The target was coenzyme PQQ synthesis protein D (PqqD) from Thermoactinomycetaceae. The site spanned its β-strands, their connecting loops and the neighbouring helices, and the binder was an 86-residue minibinder that met this surface with a short strand and two helices. All structures and outcomes here were computed, with each judgement of binding drawn from a predicted interface rather than a measurement.

Target sequence: MQFSIPEHIQLTEIEGRWVLLDCRANRFFAINKTGAEFLEQVNLCGEIELAIHHISRAYEIPFERAKNDMEQFIRNLSEKELIFGL

Starting binder sequence: SNPPFEEKKMTREVVERRVARGEAKEVAEDLYYYIKALLIFLAKSKNPGLRRFYIERLREALELFRKLNPELAEELEKEMEEILAQ

Predicted structure:
Amino acid sequence: MQFSIPEHIQLTEIEGRWVLLDCRANRFFAINKTGAEFLEQVNLCGEIELAIHHISRAYEIPFERAKNDMEQFIRNLSEKELIFGL
Amino acid sequence: SNPPFEEKKMTREVVERRVARGEAKEVAEDLYYYIKALLIFLAKSKNPGLRRFYIERLREALELFRKLNPELAEELEKEMEEILAQ
Repeated sequence: MQFSIPEHIQLTEIEGRWVLLDCRANRFFAINKTGAEFLEQVNLCGEIELAIHHISRAYEIPFERAKNDMEQFIRNLSEKELIFGL
Repeated sequence: SNPPFEEKKMTREVVERRVARGEAKEVAEDLYYYIKALLIFLAKSKNPGLRRFYIERLREALELFRKLNPELAEELEKEMEEILAQ
């Protein structure tokens, strides 16, 4: 896995909305379904590029666009200290 | 597509400021999802340190939420009591 999510950062779906909970910092993040699916695919396959291919196929967008979007999402998560290991 | 993610700070200061600015409906929705996420992970967790965080955050959030939606707060408080009784 090229990055990891700390144990106190938890992803769940509640009534159709995706939530990343950070219980240590009194906050959560609302994320969309695409971001949640990407994170699930990274956990399942262990490779970011394969997860990007999944997003590209599932949403019918060019691979290079999916790659740019998901890499920006990863940077945003890292900047907020929601993932480590990059 | 760039997946949006949006940080929701759930501290007393931020919540009370948003209510004072006329955002009571929006912050009540945010508190609701925050509370539901905390309850989900409280119910799953066996880690005493994380459980203490979840409980502390729940009590603070429910106090704030009760001022905005007392009937739903009572339902969420019963859910918490049921989880803690297990």

The first variant carried T11P, in the loop after the binder's strand, where Thr11 rested against target Asn26. The change was predicted to be severely damaging. Proline still touched Asn26, and binder Tyr34 gained a hydrogen bond to it, but binder Glu7 stopped packing against target Arg27. These small shifts hardly explained the result; proline may have restricted the loop's backbone. The starting design remained the current lead.

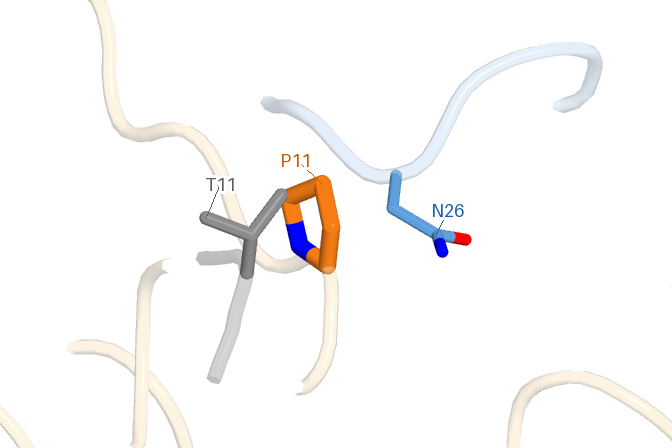
T11P beside target Asn26, with the old side chain in gray, the new one in orange and target residues in blue. Dashes in these pictures mark polar contacts in a single prediction; the description keeps to bonds found in a majority of the models.

Y33E replaced a tyrosine in the binder's second helix that lay against target Ile14 and Arg17. Predicted binding was weaker. The glutamate formed a salt bridge with Arg17 and touched target Phe28, but neither it nor binder Ile40 packed against Ile14. The new charge pair apparently did not repay the loss of nonpolar contact.

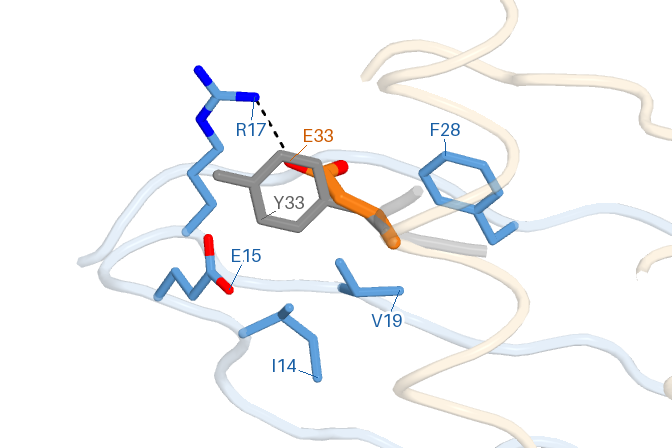
Y33E with target Ile14, Glu15, Arg17, Val19 and Phe28.

Near the binder's N-terminus, P3L changed a proline that contacted target Gly35, Met70 and Phe73. It was predicted to be tolerated, and the current lead stayed as it was. Leucine kept the contacts with Met70 and Phe73 and exchanged Gly35 for Thr34, suggesting that either nonpolar side chain could cover this patch.

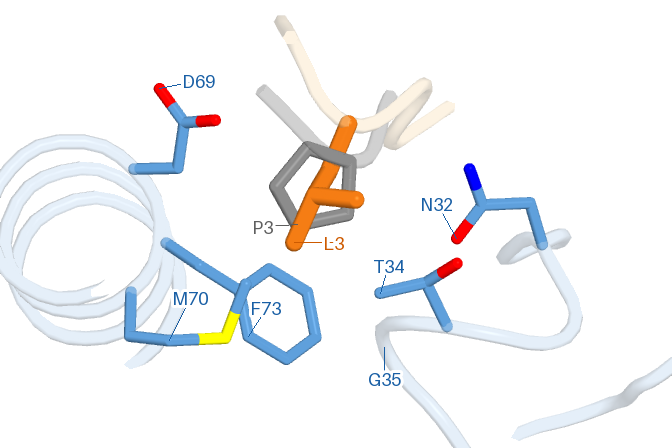
P3L near target Thr34, Gly35, Met70 and Phe73.

Y34N altered a second-helix residue whose ring reached target Leu21, Asn26, Arg27 and Phe28. The modelled interface deteriorated. Asparagine retained only Phe28, while binder Glu7 lost its packing and salt bridge with Arg27, and binder Met10 lost its backbone hydrogen bond to Asn26. The large ring probably both covered the target's sheet and steadied the neighbouring contacts.

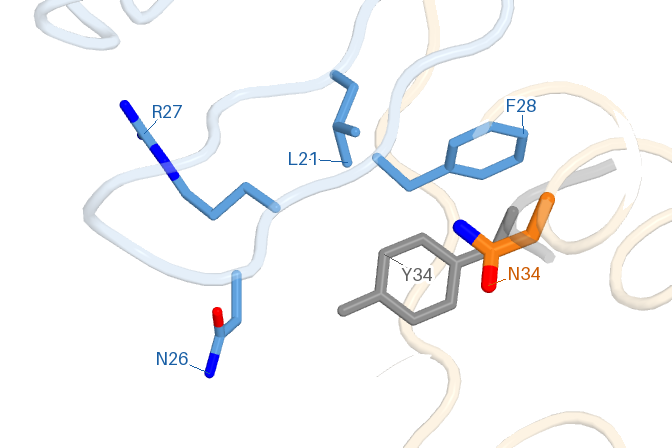
Y34N with target Leu21, Asn26, Arg27 and Phe28.

The next variant combined E6G, A37S and L50V. In the binder's strand, Glu6 paired through its backbone with target Ala30; in the second and third helices, Ala37 touched target Leu21 and Leu50 touched target Glu7 and His8. The combination was expected to hurt badly. Glycine kept the backbone bond, but Ser37 only grazed the target and Val50 made no lasting contact. Lost packing and a more flexible strand were both plausible causes, which this variant could not separate.

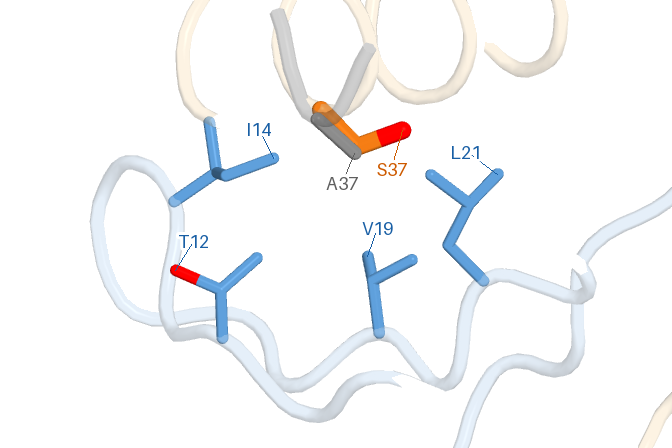
A37S among target Thr12, Ile14, Val19 and Leu21.

M10S shortened a binder loop residue that lay on target Phe28 and formed a main-chain hydrogen bond with target Asn26. Predicted binding was much weaker. Serine scarcely reached either partner, binder Asp30 came away from Phe28, and binder Glu7 no longer packed against target Arg27. The methionine side chain seemed to anchor the end of the strand, holding its own backbone in position to bond.

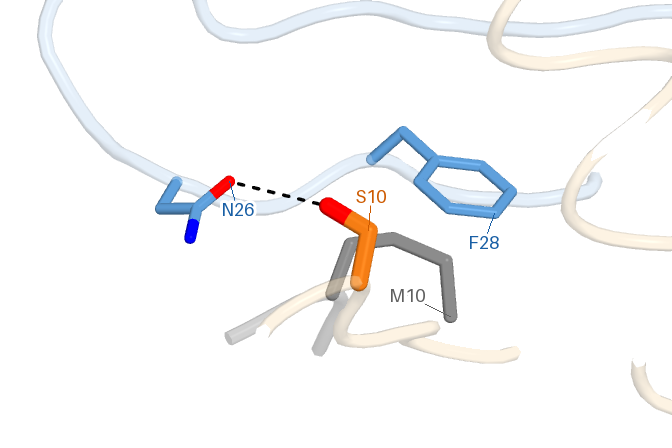
M10S next to target Asn26 and Phe28.

In the second helix, F41Q replaced a ring that sat against target Gln10, Thr12 and Leu21. The change was predicted to strengthen binding, and this variant became the current lead. Glutamine kept the contacts with Gln10 and Leu21 and formed a hydrogen bond to Thr12, while binder Ile40 shifted from target Ile14 to Thr12. A polar tip likely suited this partly polar patch better than a phenyl ring did.

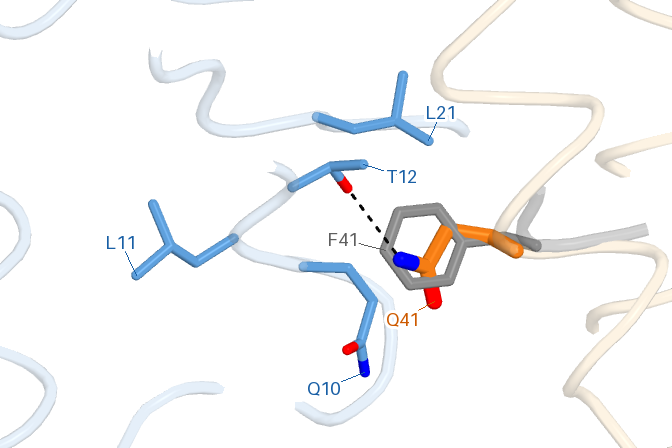
F41Q with target Gln10, Leu11, Thr12 and Leu21.

P4Y, F5R and R57Q were made together on the F41Q background. Binder Pro4 touched target Asn32, and Phe5 occupied a pocket lined by target Phe29, Ile31, Phe73, Asn76, Leu77, Lys80 and Leu82. From the third helix, Arg57 hydrogen-bonded to target Asn26 and the backbone of Cys23 and Arg24. The modelled interface deteriorated sharply. Tyr4 made only glancing contact, Arg5 kept only Phe73, and Gln57 kept only the bond to Asn26. Placing a charge at a largely hydrophobic pocket was a likely cost, though the other changes may have contributed.

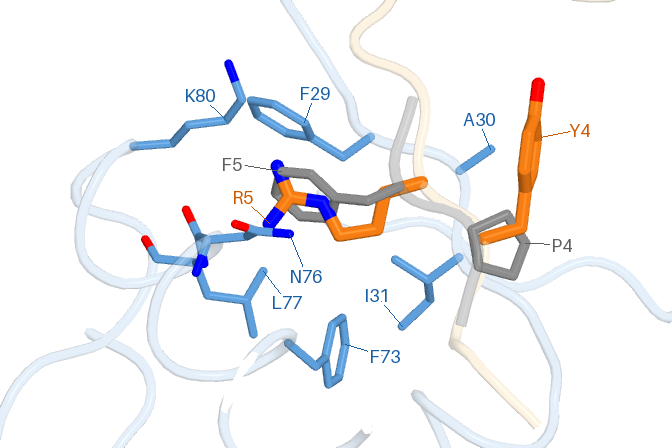
F5R and P4Y with target Phe29, Ile31, Phe73, Asn76, Leu77 and Lys80.

L50I exchanged the binder leucine lying against target Glu7 and His8 for its isomer. This was predicted to weaken binding. Isoleucine found no stable contact with the target, and binder Asn47 lost its hydrogen bond to target Glu7. Valine had also lost contact here, so branching close to the backbone probably gave the side chain a poor shape for reaching this loop.

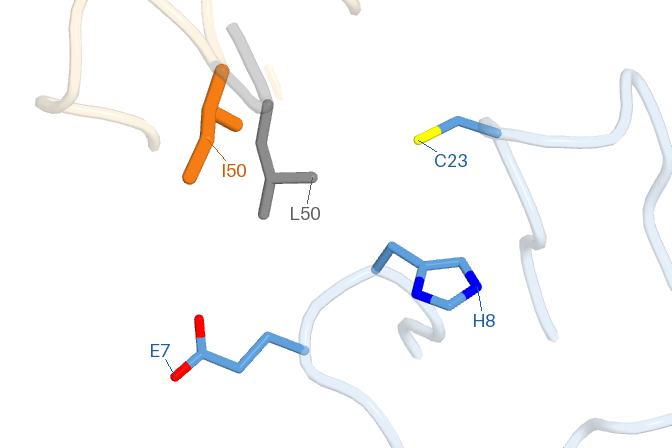
L50I near target Glu7, His8 and Cys23.

K8H fell in the binder's strand, where Lys8 both paired with the backbone of target Phe28 and packed against that residue. Predicted binding was about the same, and the change was not kept. Histidine preserved both interactions, consistent with a position that relied more on its backbone than on lysine's charge.

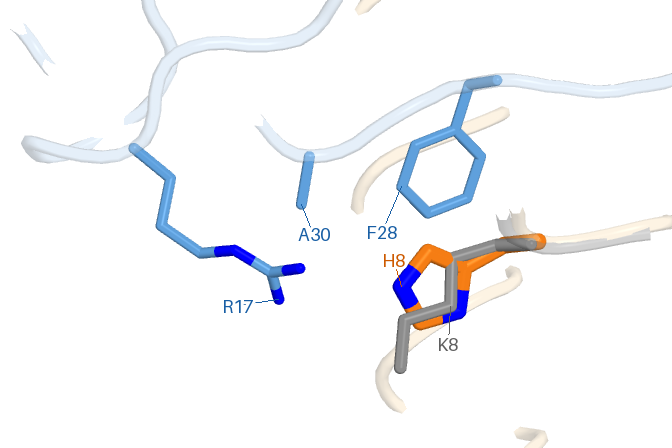
K8H with target Arg17, Phe28 and Ala30.

A37Y changed the second-helix alanine that sat against target Thr12 and Leu21 in the current lead. It was predicted to be highly damaging. The tyrosine could not be placed reliably, so there were no new contacts to interpret. Most likely the helix lay too close to the target's sheet to leave room for a ring.

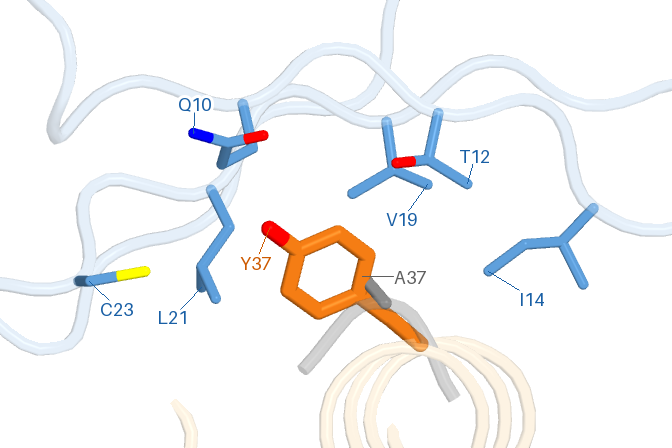
A37Y among target Gln10, Thr12, Ile14, Val19, Leu21 and Cys23.

P4S replaced the binder loop proline that leaned on target Asn32. The change was predicted to be tolerated and was not carried forward. Serine hydrogen-bonded to Asn32 through both backbone and side chain, and the preceding binder residues gained contacts with target Asn32 and Thr34, while binder Phe5 lost target Leu82. Removing proline freed a backbone NH, but added flexibility or the lost packing may have cancelled the benefit.

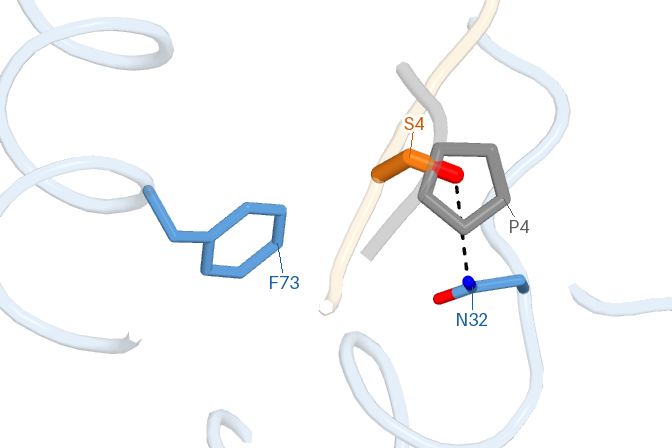
P4S with target Asn32 and Phe73.

Another variant joined E6D, Y32N and L38V. Binder Glu6 paired with target Ala30, Tyr32 packed against and hydrogen-bonded to target Glu15, and Leu38 touched target Leu21. Together the changes were predicted to weaken binding greatly. Asp6 and Val38 kept their partners, but Asn32 lost steady contact. Binder Lys36 gained a salt bridge to Glu15, whereas binder Glu29 lost its bridge to target Arg17 and binder Glu60 its bond to target Asn26. The missing ring and aspartate's low strand preference were possible causes, neither tested alone.

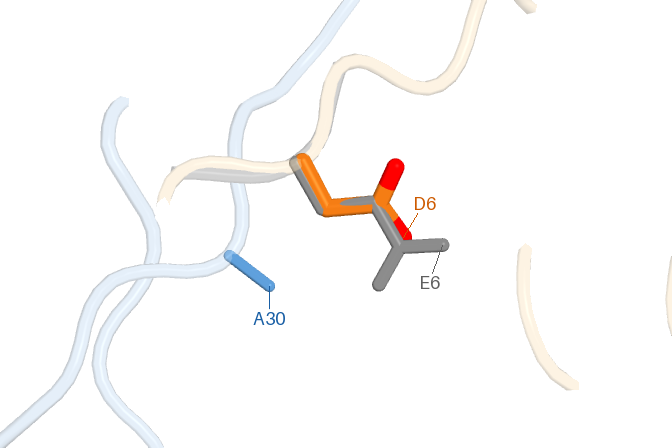
E6D beside target Ala30.

K8S, K9L and Q41A were also tried as a set. Binder Lys8 paired with target Phe28, Lys9 only brushed target Asn26 and Arg27, and Gln41 contacted target Gln10, Thr12 and Leu21. The set was expected to hurt. Ser8 and Leu9 behaved much like the lysines, but Ala41 lost the bond to Thr12 and most of its packing, and binder Glu29, Phe53 and Glu60 also lost contacts. This pointed toward the shortened side chain at position 41, without isolating it.

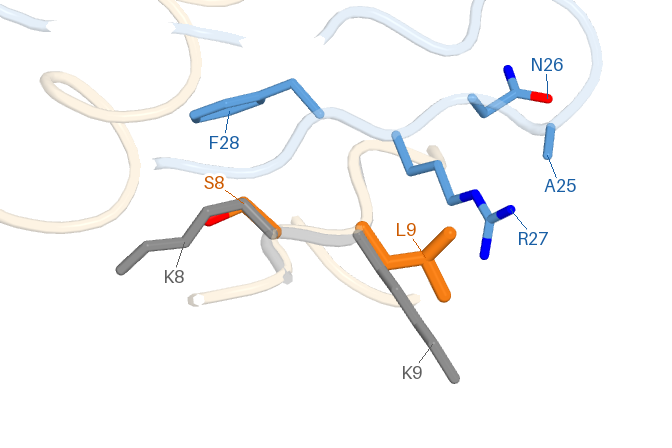
K8S and K9L alongside target Ala25, Asn26, Arg27 and Phe28.

P4G, E7K and Y33F came next. Binder Pro4 touched target Asn32, Glu7 lay on target Phe29 and formed salt bridges with target Arg27 and Lys80, and Tyr33 covered target Ile14 and Arg17. Predicted binding was far weaker. Gly4 gained backbone bonds to Asn32 and Phe33 kept the tyrosine's contacts, but Lys7 lost the salt bridges and brought a positive charge close to Arg27. Binder Asn47 and Leu50 also parted from target Glu7. Charge reversal was the likeliest cause, although it was not tested separately.

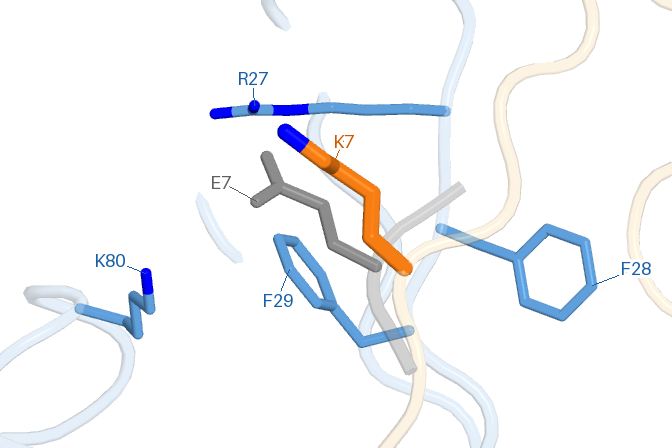
E7K with target Arg27, Phe28, Phe29 and Lys80.

P4A, F5M and F53R changed the binder proline beside target Asn32, the ring in the pocket around target Phe29 and Phe73, and a third-helix ring on target Cys23 and Arg24. The modelled interface improved, and this variant became the current lead. Ala4 formed backbone hydrogen bonds with Asn32, Met5 kept all the pocket contacts, and Arg53 retained Cys23. Binder Asn2 also bonded to Asn32, and Pro3 reached target Thr34 and Asp69. The closer N-terminal fit may have helped, but similar bonds had brought no net gain with P4S, so no single change could be credited.

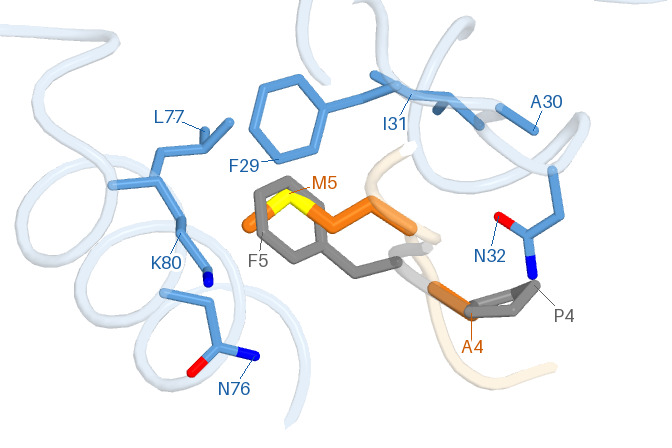
F5M and P4A with target Phe29, Ile31, Asn32, Asn76, Leu77 and Lys80.

On that background, Q41E altered the binder glutamine that touched target Gln10 and Leu21 and hydrogen-bonded to Thr12. Predicted binding was essentially unchanged, so glutamine was retained. Glutamate made the same contacts, while binder Ile40 picked up target Ile14 and binder Arg53 picked up target Arg24. Length and the ability to accept a hydrogen bond appeared to matter more here than charge.

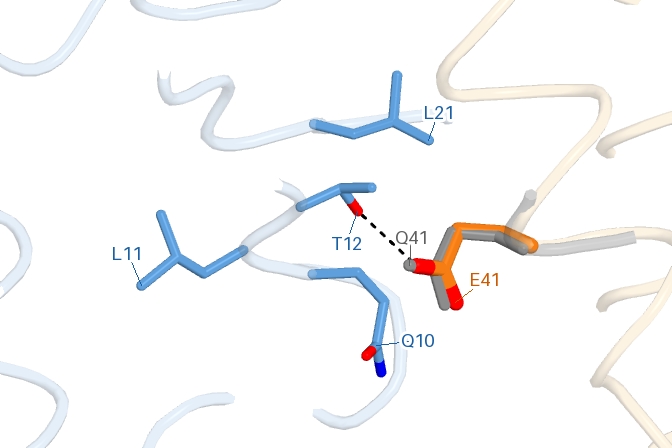
Q41E with target Gln10, Leu11, Thr12 and Leu21.

The best design overall carried P4A, F5M, F41Q and F53R. Its interface was modelled with confidence, and its predicted binding was much stronger than that of the starting design.

Final binder sequence: SNPAMEEKKMTREVVERRVARGEAKEVAEDLYYYIKALLIQLAKSKNPGLRRRYIERLREALELFRKLNPELAEELEKEMEEILAQ

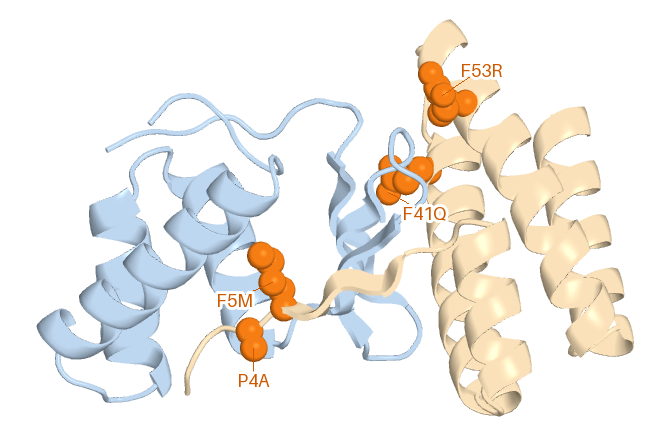
The whole final complex, with the target in pale blue, the binder in pale orange and side chains that differ from the start as orange spheres.

Taken together, the predictions favored a binder strand paired with the backbone of target Phe28 and Ala30 and secured by side chains along its length. These were a methionine or phenylalanine at binder position 5 for the hydrophobic pocket, a glutamate at 7 between target Arg27 and Lys80, and a methionine at 10 on Phe28, although the evidence for 5 and 7 came from combined changes. On the binder's helices they favored aromatic rings at 33 and 34, a small alanine at 37, glutamine or glutamate at 41 to bond with target Thr12, and leucine at 50. Binder Tyr32 and Arg57 supplied polar contacts whose separate value was not tested.

Binder positions 3, 4 and 8 had some freedom, accepting leucine, serine and histidine respectively. The predictions argued against proline at 11, bulk at 37, β-branching at 50 and smaller polar replacements at 10, 33 or 34, and, less directly, against positive charge at 5 or 7.